Researcher: The target is an Actinomycetes acylphosphatase: MQRLTAWVHGRVQGVGFRWWTRSRALELGLVGYASNQPDGRVLVVAEGPHESLTALLAALRSSDTPGRVDLVVESFEAARGGLTGFVER

The starting antibody Fv, numbered sequentially along each chain, is: VH: EVQLVESGGGLVQPGRSLRLSCAASGFTFSNHQMNWVRQAPGKGLEWVSGILYFTGLKSYADSVQGRFTISRDNGKNSLYLQMNSLRAEDTALYFCAKEGNLDRGAFSLDVWGQGTMVTVSS VL: QSELTQPRSVSGSPGQSVTISCTGSSSNIGGGVEVHWYQQHPGKAPKLLISGNSDRPSGVPDRFSGSKSGNTASLTISGLQAEDEADYYCQSQEIGSRKLVFGTGTDVTVL

This is the structural model for those sequences.
């Protein structure tokens, strides 16, 4: 079990991106959240097996996202726990 | 009306193969995750395999990993299960099931077919 | 081996309430993964009865209710009726996985 932290840059707020991200994460069985940030980014935090996290990351980088994703900066670490479901924040 | 109709079941000897089909109608097949669930006679439900619509990722129960292959053909609105190296313990009624909308809860199975019977016996 | 534990059988008289427990672990129900419930009459396919822990699909009577706390989900049938005699299964998934897990099943008998 790992934790993915992804900072998503682009036109990603107000376009359904957090809802879309939640849908993709739920389909992959991931827990975590997608959160609008004051600087216009979306923070995505997800926990699960590495394979599922890599699939989520690929989805965030795909042409299928709402809005326009310009850059995704990611990091992986050991899962911390304490997350329930996958929510928009 | 959403419908799922399974076919391809039958009586086969251990070690042989079968291919199950599930014909879907009444919804946009290409936008939904699909699953196979089986039920041995007199027993409970056992999830067998699933396939995601967006990534196409496949998943399998440990009991069938390496022997069964799930696939879909979105052009034909069809889901498949290739079952190789069949064993007596694979004897069951096999259901095709559609996942519901994620807003109604992730991984719910909201529409089921009536099942196709697979019997593995000498 | 992932499976959710249910009582083998539960019975009640018409009009009474019965509750079916579904117990998992921190790797599924306790990890914040949702629980769904299915009703299966003899010789029939399962039918989705409760989704997302407590949501009733269209056409499901309001005498069916679901809840979840800790590692345990519960299905309650209030005002038990003869047609409620069936097998009931809970279902969840392993956290961070695409693998679904069913409960062991409960036979509900109406006395």
């Amino acid at each position: 079990m790992q934790r993915l932290t992804a900072w998503v840059h682009g036109r990603v707020q107000g376009v359904g991106f957090r809802w879309w991200t939640r849908s993709r994460a739920l389909e992959l069985g991931l827990v975590g959240y997608a959160s609008n940030q004051p600087d216009g980014r979306v923070l995505v935090v997800a926990e699960g097996p590495h394979e599922s996290l890599t699939a989520l990351l690929a989805a965030l980088r795909s042409s299928d996202t709402p809005g326009r994703v310009d850059l995704v900066v990611e990091s992986f670490e050991a899962a911390r726990g304490g997350l329930t479901g996958f929510v928009e924040r | 009306e959403v419908q799922l109709v399974e076919s391809g079941g039958g009586l086969v000897q251990p070690g042989r193969s079968l291919r199950l089909s599930c014909a879907a109608s009444g919804f946009t097949f290409s936008n939904h995750q699909m699953n196979w669930v089986r039920q041995a006679p007199g027993k409970g439900l056992e999830w067998v395999s699933g396939i995601l619509y967006f990534t196409g990722l496949k998943s399998y129960a440990d009991s069938v990993q390496g022997r069964f292959t799930i696939s879909r053909d979105n052009g034909k609105n069809s889901l498949y299960l290739q079952m190789n190296s069949l064993r007596a313990e694979d004897t069951a009624l096999y259901f095709c099931a559609k996942e519901g909308n994620l807003d109604r809860g992730a991984f719910s199975l909201d529409v089921w077919g009536q099942g196709t019977m697979v019997t593995v016996s000498s | 081996q992932s499976e959710l534990t249910q009582p083998r059988s539960v019975s009640g008289s018409p009009g009474q309430s019965v509750t079916i427990s579904c117990t998992g672990s921190s790797s599924n129900i306790g990890g914040g993964v949702e629980v769904h419930w299915y009703q299966q009459h003899p010789g029939k396919a399962p039918k989705l009865l409760i989704s997302g822990n407590s949501d009733r699909p269209s056409g499901v009577p309001d005498r069916f209710s679901g809840s979840k706390s800790g590692n345990t989900a519960s299905l309650t049938i209030s005002g038990l009726q003869a047609e409620d005699e069936a097998d009931y299964y809970c279902q969840s998934q392993e956290i961070g996985s695409r693998k679904l897990v069913f409960g062991t099943g409960t036979d509900v008998t109406v006395l």

Modeller: All structures and outcomes here are a model's predictions, plausible but unconfirmed by experiment.

Researcher: What does VL Ile95Arg do? This CDR-L3 isoleucine only grazes the target's Met1, Gly29 and Val31.

Modeller: It is predicted to be advantageous, and the mutant becomes the working design. The arginine rests against Val31 on a target strand, probably helped by its longer reach. VH Gln33 loses its hydrogen bond to target Glu27, however, and VH Ala106 its contact with target Leu26.

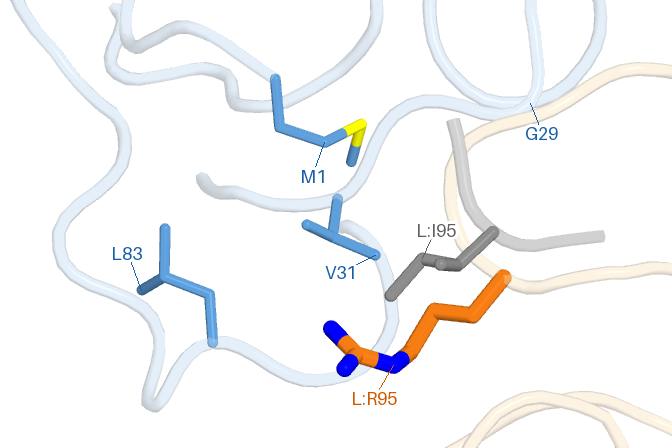
VL Ile95Arg, with the old side chain gray, the new one orange, and target Met1, Gly29, Val31 and Leu83 blue. Dashes in these pictures mark polar contacts in a single prediction; the description keeps to bonds found in a majority of the models.

Researcher: And VH Asp103Leu, in CDR-H3? The aspartate has no steady partner on the target in the working design.

Modeller: Predicted affinity is far lower, and the antibody cannot be placed reliably. The current contacts don't explain this, though the aspartate forms a salt bridge with target Arg22 in the starting design, so its charge may still matter.

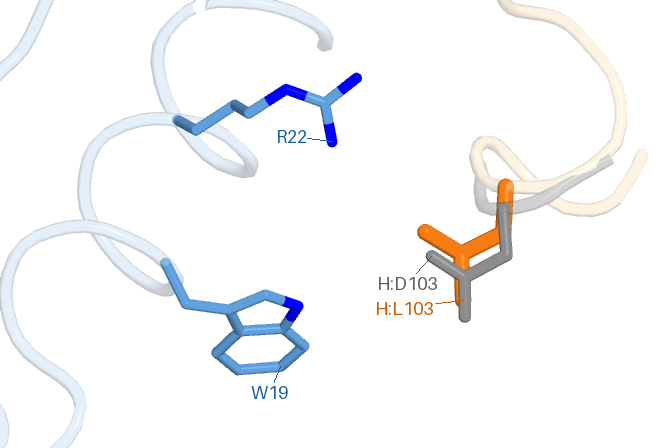
VH Asp103Leu near target Trp19 and Arg22.

Researcher: VH Phe107, also in CDR-H3, lies against Gly29 in a target loop. What about Phe107Trp?

Modeller: It ranks far worse, with no dependable binding geometry. Glycine lets a side chain approach the target's backbone closely, and there may be no room for the larger indole.

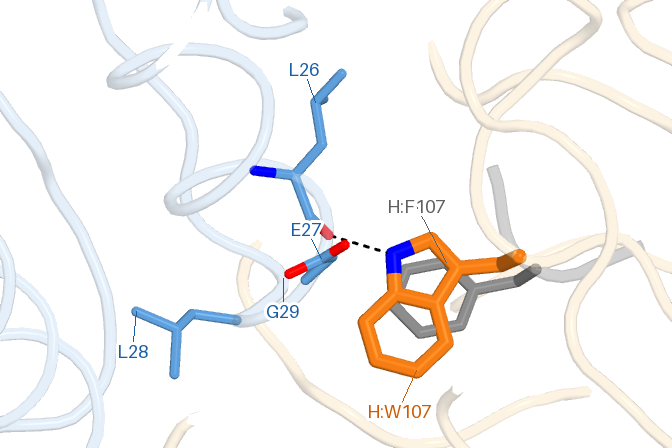
VH Phe107Trp beside target Leu26, Glu27, Leu28 and Gly29.

Researcher: How does VH Phe54Asp fare? This CDR-H2 ring contacts target Trp20, Arg24, Ala59 and Asp64.

Modeller: The change is predicted to be severely damaging, leaving the complex uncertain. Aspartate removes a broad nonpolar surface and may also be repelled by target Asp64.

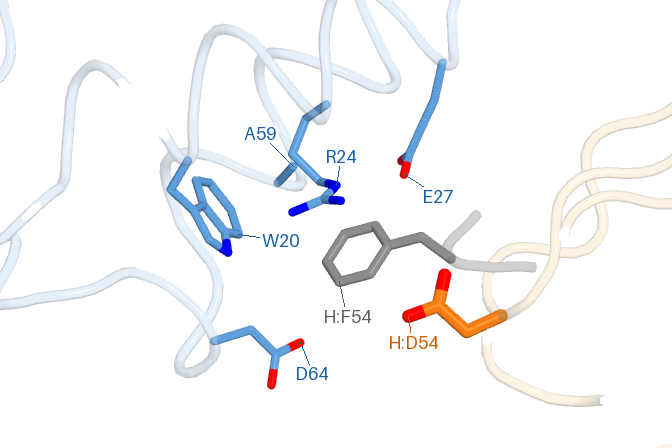
VH Phe54Asp laid onto the earlier design's pose, with target Trp20, Arg24, Glu27, Ala59 and Asp64.

Researcher: Its neighbour VH Tyr53 hydrogen-bonds to Arg24 and Glu27 on a target helix and leans on that glutamate. What happens with Tyr53Pro?

Modeller: The mutant is a much poorer predicted binder, without a clear docking position. Proline cannot supply tyrosine's hydrogen bonds, and it may distort CDR-H2.

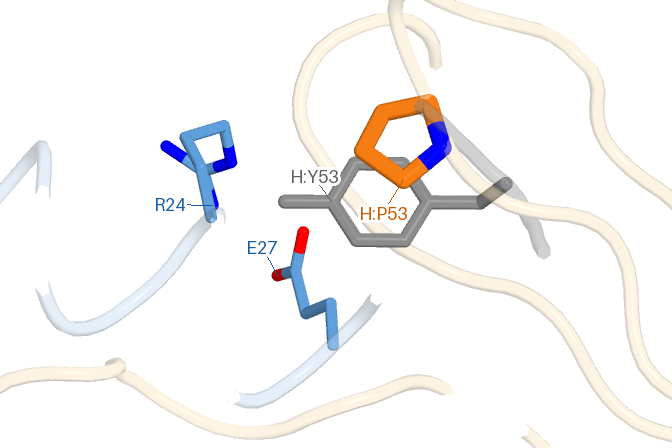
VH Tyr53Pro with target Arg24 and Glu27.

Researcher: What if VH Phe107Met replaces the ring over target Gly29?

Modeller: It is predicted to be tolerated, ranking about level, so the working design keeps phenylalanine. Methionine brushes target Leu26 through Gly29, while VL Arg98 gains a hydrogen bond to the backbone of target Glu27. A flexible nonpolar chain seems to fit, and the new bond may offset looser packing.

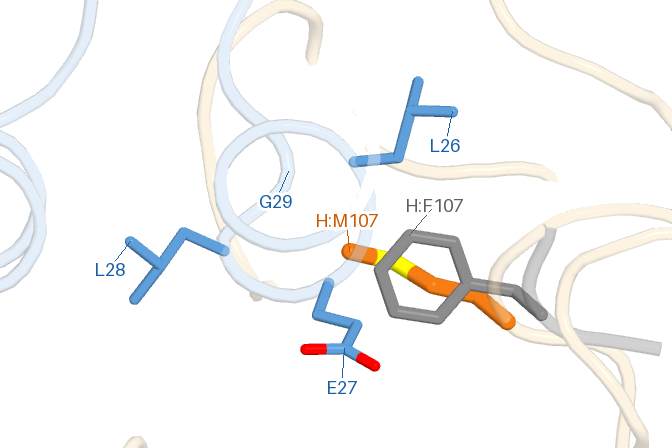
VH Phe107Met beside target Leu26, Glu27, Leu28 and Gly29.

Researcher: VH Leu52, in CDR-H2, sits against target Leu28. What does Leu52Asn do?

Modeller: Predicted affinity is about the same, and leucine stays. The asparagine and VH Gln33 both gain hydrogen bonds to the backbone of target Glu27, apparently compensating for the lost nonpolar contact.

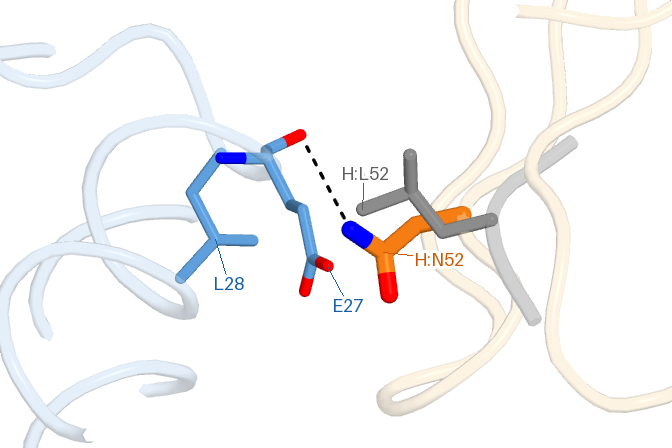
VH Leu52Asn with target Glu27 and Leu28.

Researcher: And VH Gln33Phe, in CDR-H1, where the glutamine rests on target Glu27?

Modeller: That is predicted to be very harmful, and no trustworthy arrangement emerges. A rigid, bulky ring probably suits the space beside this charged residue less well than a slender polar amide.

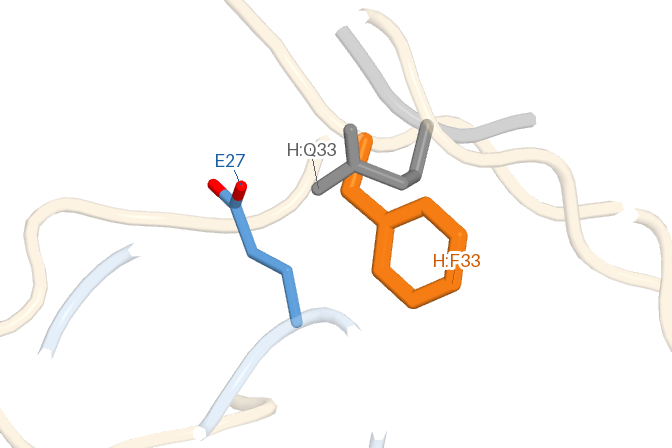
VH Gln33Phe next to target Glu27.

Researcher: How about VH Leu52Lys, at the leucine touching target Leu28?

Modeller: This mutant ranks far worse, and its contacts are unresolved. Since asparagine is tolerated, polarity alone is an unlikely cause. Lysine's length or the cost of burying its charge is more plausible.

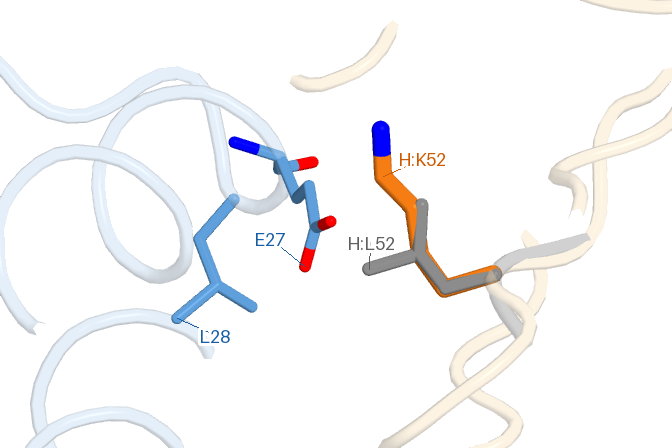
VH Leu52Lys laid onto the earlier design's pose, with target Glu27 and Leu28.

Researcher: VL Arg98, in CDR-L3, lies along target Leu28 and hydrogen-bonds to target Ser52. What comes of Arg98His?

Modeller: A much poorer predicted binder, with no settled placement. Histidine is shorter and mostly neutral, so it probably cannot span both partners or complement the target's nearby Glu27 and Glu51.

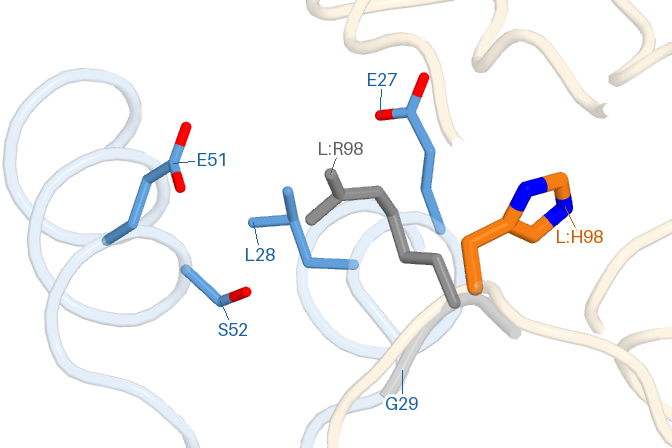
VL Arg98His among target Glu27, Leu28, Gly29, Glu51 and Ser52.

Researcher: And VL Arg98Thr, starting from those same contacts?

Modeller: Predicted affinity is again far lower, and the binding mode is unclear. Threonine can form hydrogen bonds, but it lacks arginine's reach and charge, either of which may be needed here.

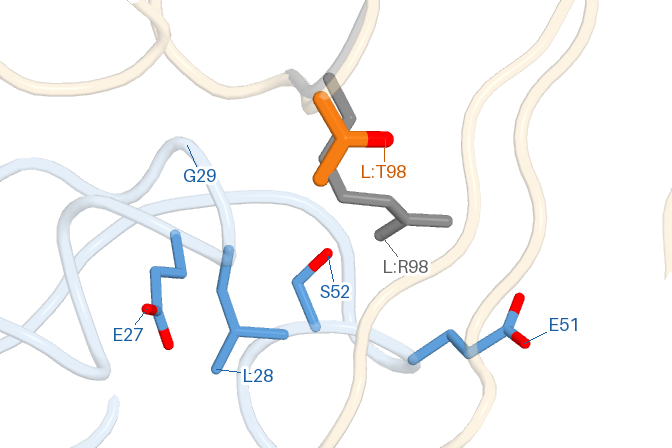
VL Arg98Thr among target Glu27, Leu28, Gly29, Glu51 and Ser52.

Researcher: VH Leu102, in CDR-H3, covers Ser23 and Glu27 on the target helix. What does Leu102Arg do?

Modeller: It is predicted to be highly damaging, with no reliable fit. Although target Glu27 offers an opposite charge, the site may need compact nonpolar packing, and target Arg24 could repel another arginine.

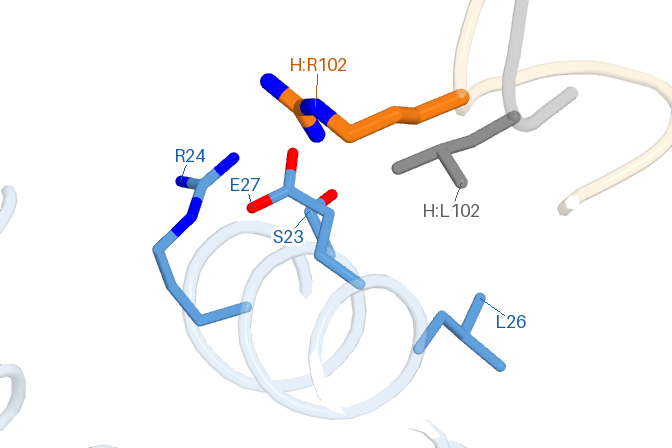
VH Leu102Arg laid onto the earlier design's pose, with target Ser23, Arg24, Leu26 and Glu27.

Researcher: What about VH Phe107Tyr, adding a hydroxyl to the ring against target Gly29?

Modeller: It ranks far worse and cannot be positioned with confidence. The hydroxyl may be crowded or buried without a partner. Together with tryptophan and methionine, this suggests a nonpolar space of limited size.

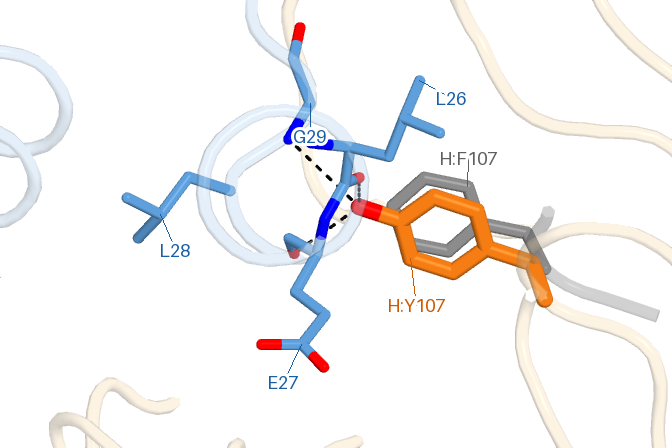
VH Phe107Tyr beside target Leu26, Glu27, Leu28 and Gly29.

Researcher: VL Gln93, in CDR-L3, only just reaches target Gly29. How does Gln93Arg fare?

Modeller: Predicted affinity is far higher, and the change joins VL Ile95Arg in the working design. The new arginine presses against target Gly29 and hydrogen-bonds to its backbone, while VH Leu102 gains contact with target Leu26. The longer side chain probably brings a donor within reach of an exposed carbonyl.

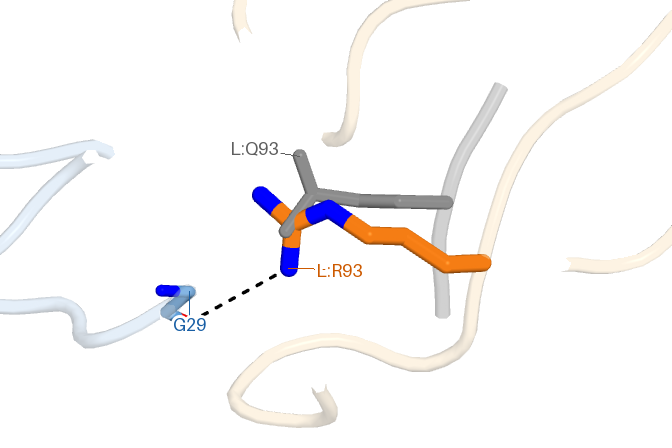
VL Gln93Arg with target Gly29.

Researcher: Nearby, VL Gly96 makes a backbone-to-backbone hydrogen bond with target Gly29. What is the effect of Gly96Leu?

Modeller: It is predicted to be harmful, so glycine stays. Leucine contacts target Met1, Val31 and Gly48, and VL Arg95 gains a hydrogen bond to the backbone of target Leu83 but leaves Val31. The bonds from VL positions 96 and 93 to target Gly29 both disappear. The added bulk seems to shift the loop, costing more than the new contacts return.

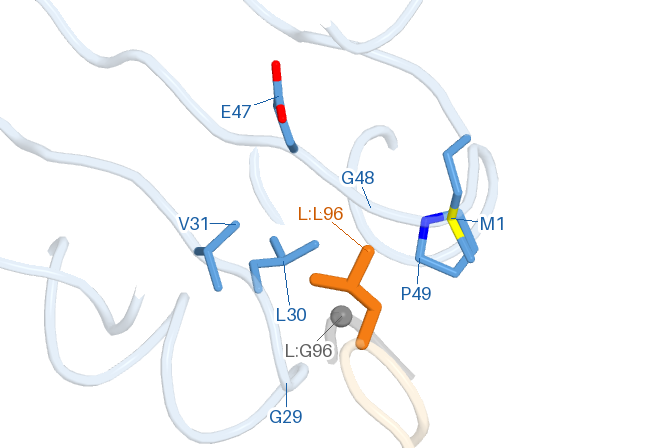
VL Gly96Leu with target residues including Met1, Gly29, Val31 and Gly48.

Researcher: And VH Glu99Asn? This CDR-H3 glutamate makes no consistent contact with the target.

Modeller: The mutant is a better predicted binder and becomes the working design. Asparagine makes no consistent contact either, but VH Gln33 gains hydrogen bonds to the side chain and backbone of target Glu27. The effect looks indirect: removing a negative charge may ease that glutamate's approach.

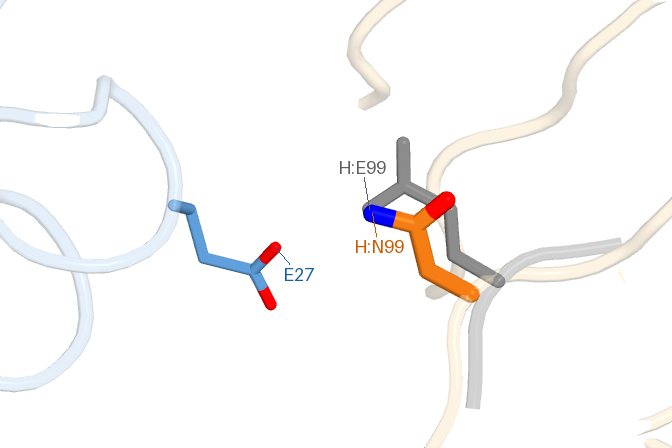
VH Glu99Asn with target Glu27.

Researcher: Which design ranks best overall?

Modeller: The one carrying VL Ile95Arg + VL Gln93Arg + VH Glu99Asn. It ranks far better than the start, and its interface is predicted with confidence. Its sequence is: VH: EVQLVESGGGLVQPGRSLRLSCAASGFTFSNHQMNWVRQAPGKGLEWVSGILYFTGLKSYADSVQGRFTISRDNGKNSLYLQMNSLRAEDTALYFCAKNGNLDRGAFSLDVWGQGTMVTVSS VL: QSELTQPRSVSGSPGQSVTISCTGSSSNIGGGVEVHWYQQHPGKAPKLLISGNSDRPSGVPDRFSGSKSGNTASLTISGLQAEDEADYYCQSRERGSRKLVFGTGTDVTVL

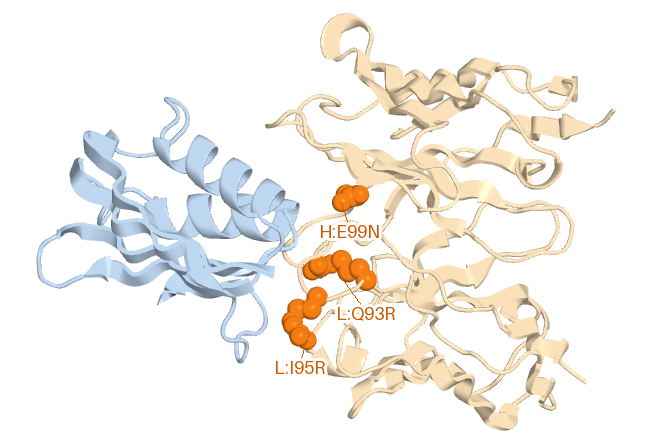
The whole final complex, with the target pale blue, the binder pale orange and side chains that differ from the start as orange spheres.

Researcher: What does this target want from a binder?

Modeller: The predictions favor a grip centred on the target's Glu27, Leu28 and Gly29, where a helix runs into a loop. On VL, that means Arg93 and Gly96 hydrogen-bonding to the backbone of target Gly29, and Arg95 reaching target Val31. They also favor the long, positive VL Arg98, which in the final complex lies on target Leu28 and forms a salt bridge with target Glu51.

On VH, they favor hydrogen bonds from Gln33 and Tyr53 to target Glu27, surrounded by nonpolar packing from Phe54, Leu102 and Phe107. Methionine is an acceptable alternative at VH 107, as is asparagine for leucine at VH 52. Residues without steady contacts matter too: asparagine is preferred to glutamate at VH 99, and aspartate to leucine at VH 103.

The predictions argue against larger rings at VH 107, phenylalanine at VH 33, proline at VH 53, bulk at VL 96 and shorter side chains at VL 98. Added charge depends on location: arginine is favored at VL 93 and 95, whereas the charged replacements tried at the nonpolar VH positions 52, 54 and 102 all sharply lower predicted affinity.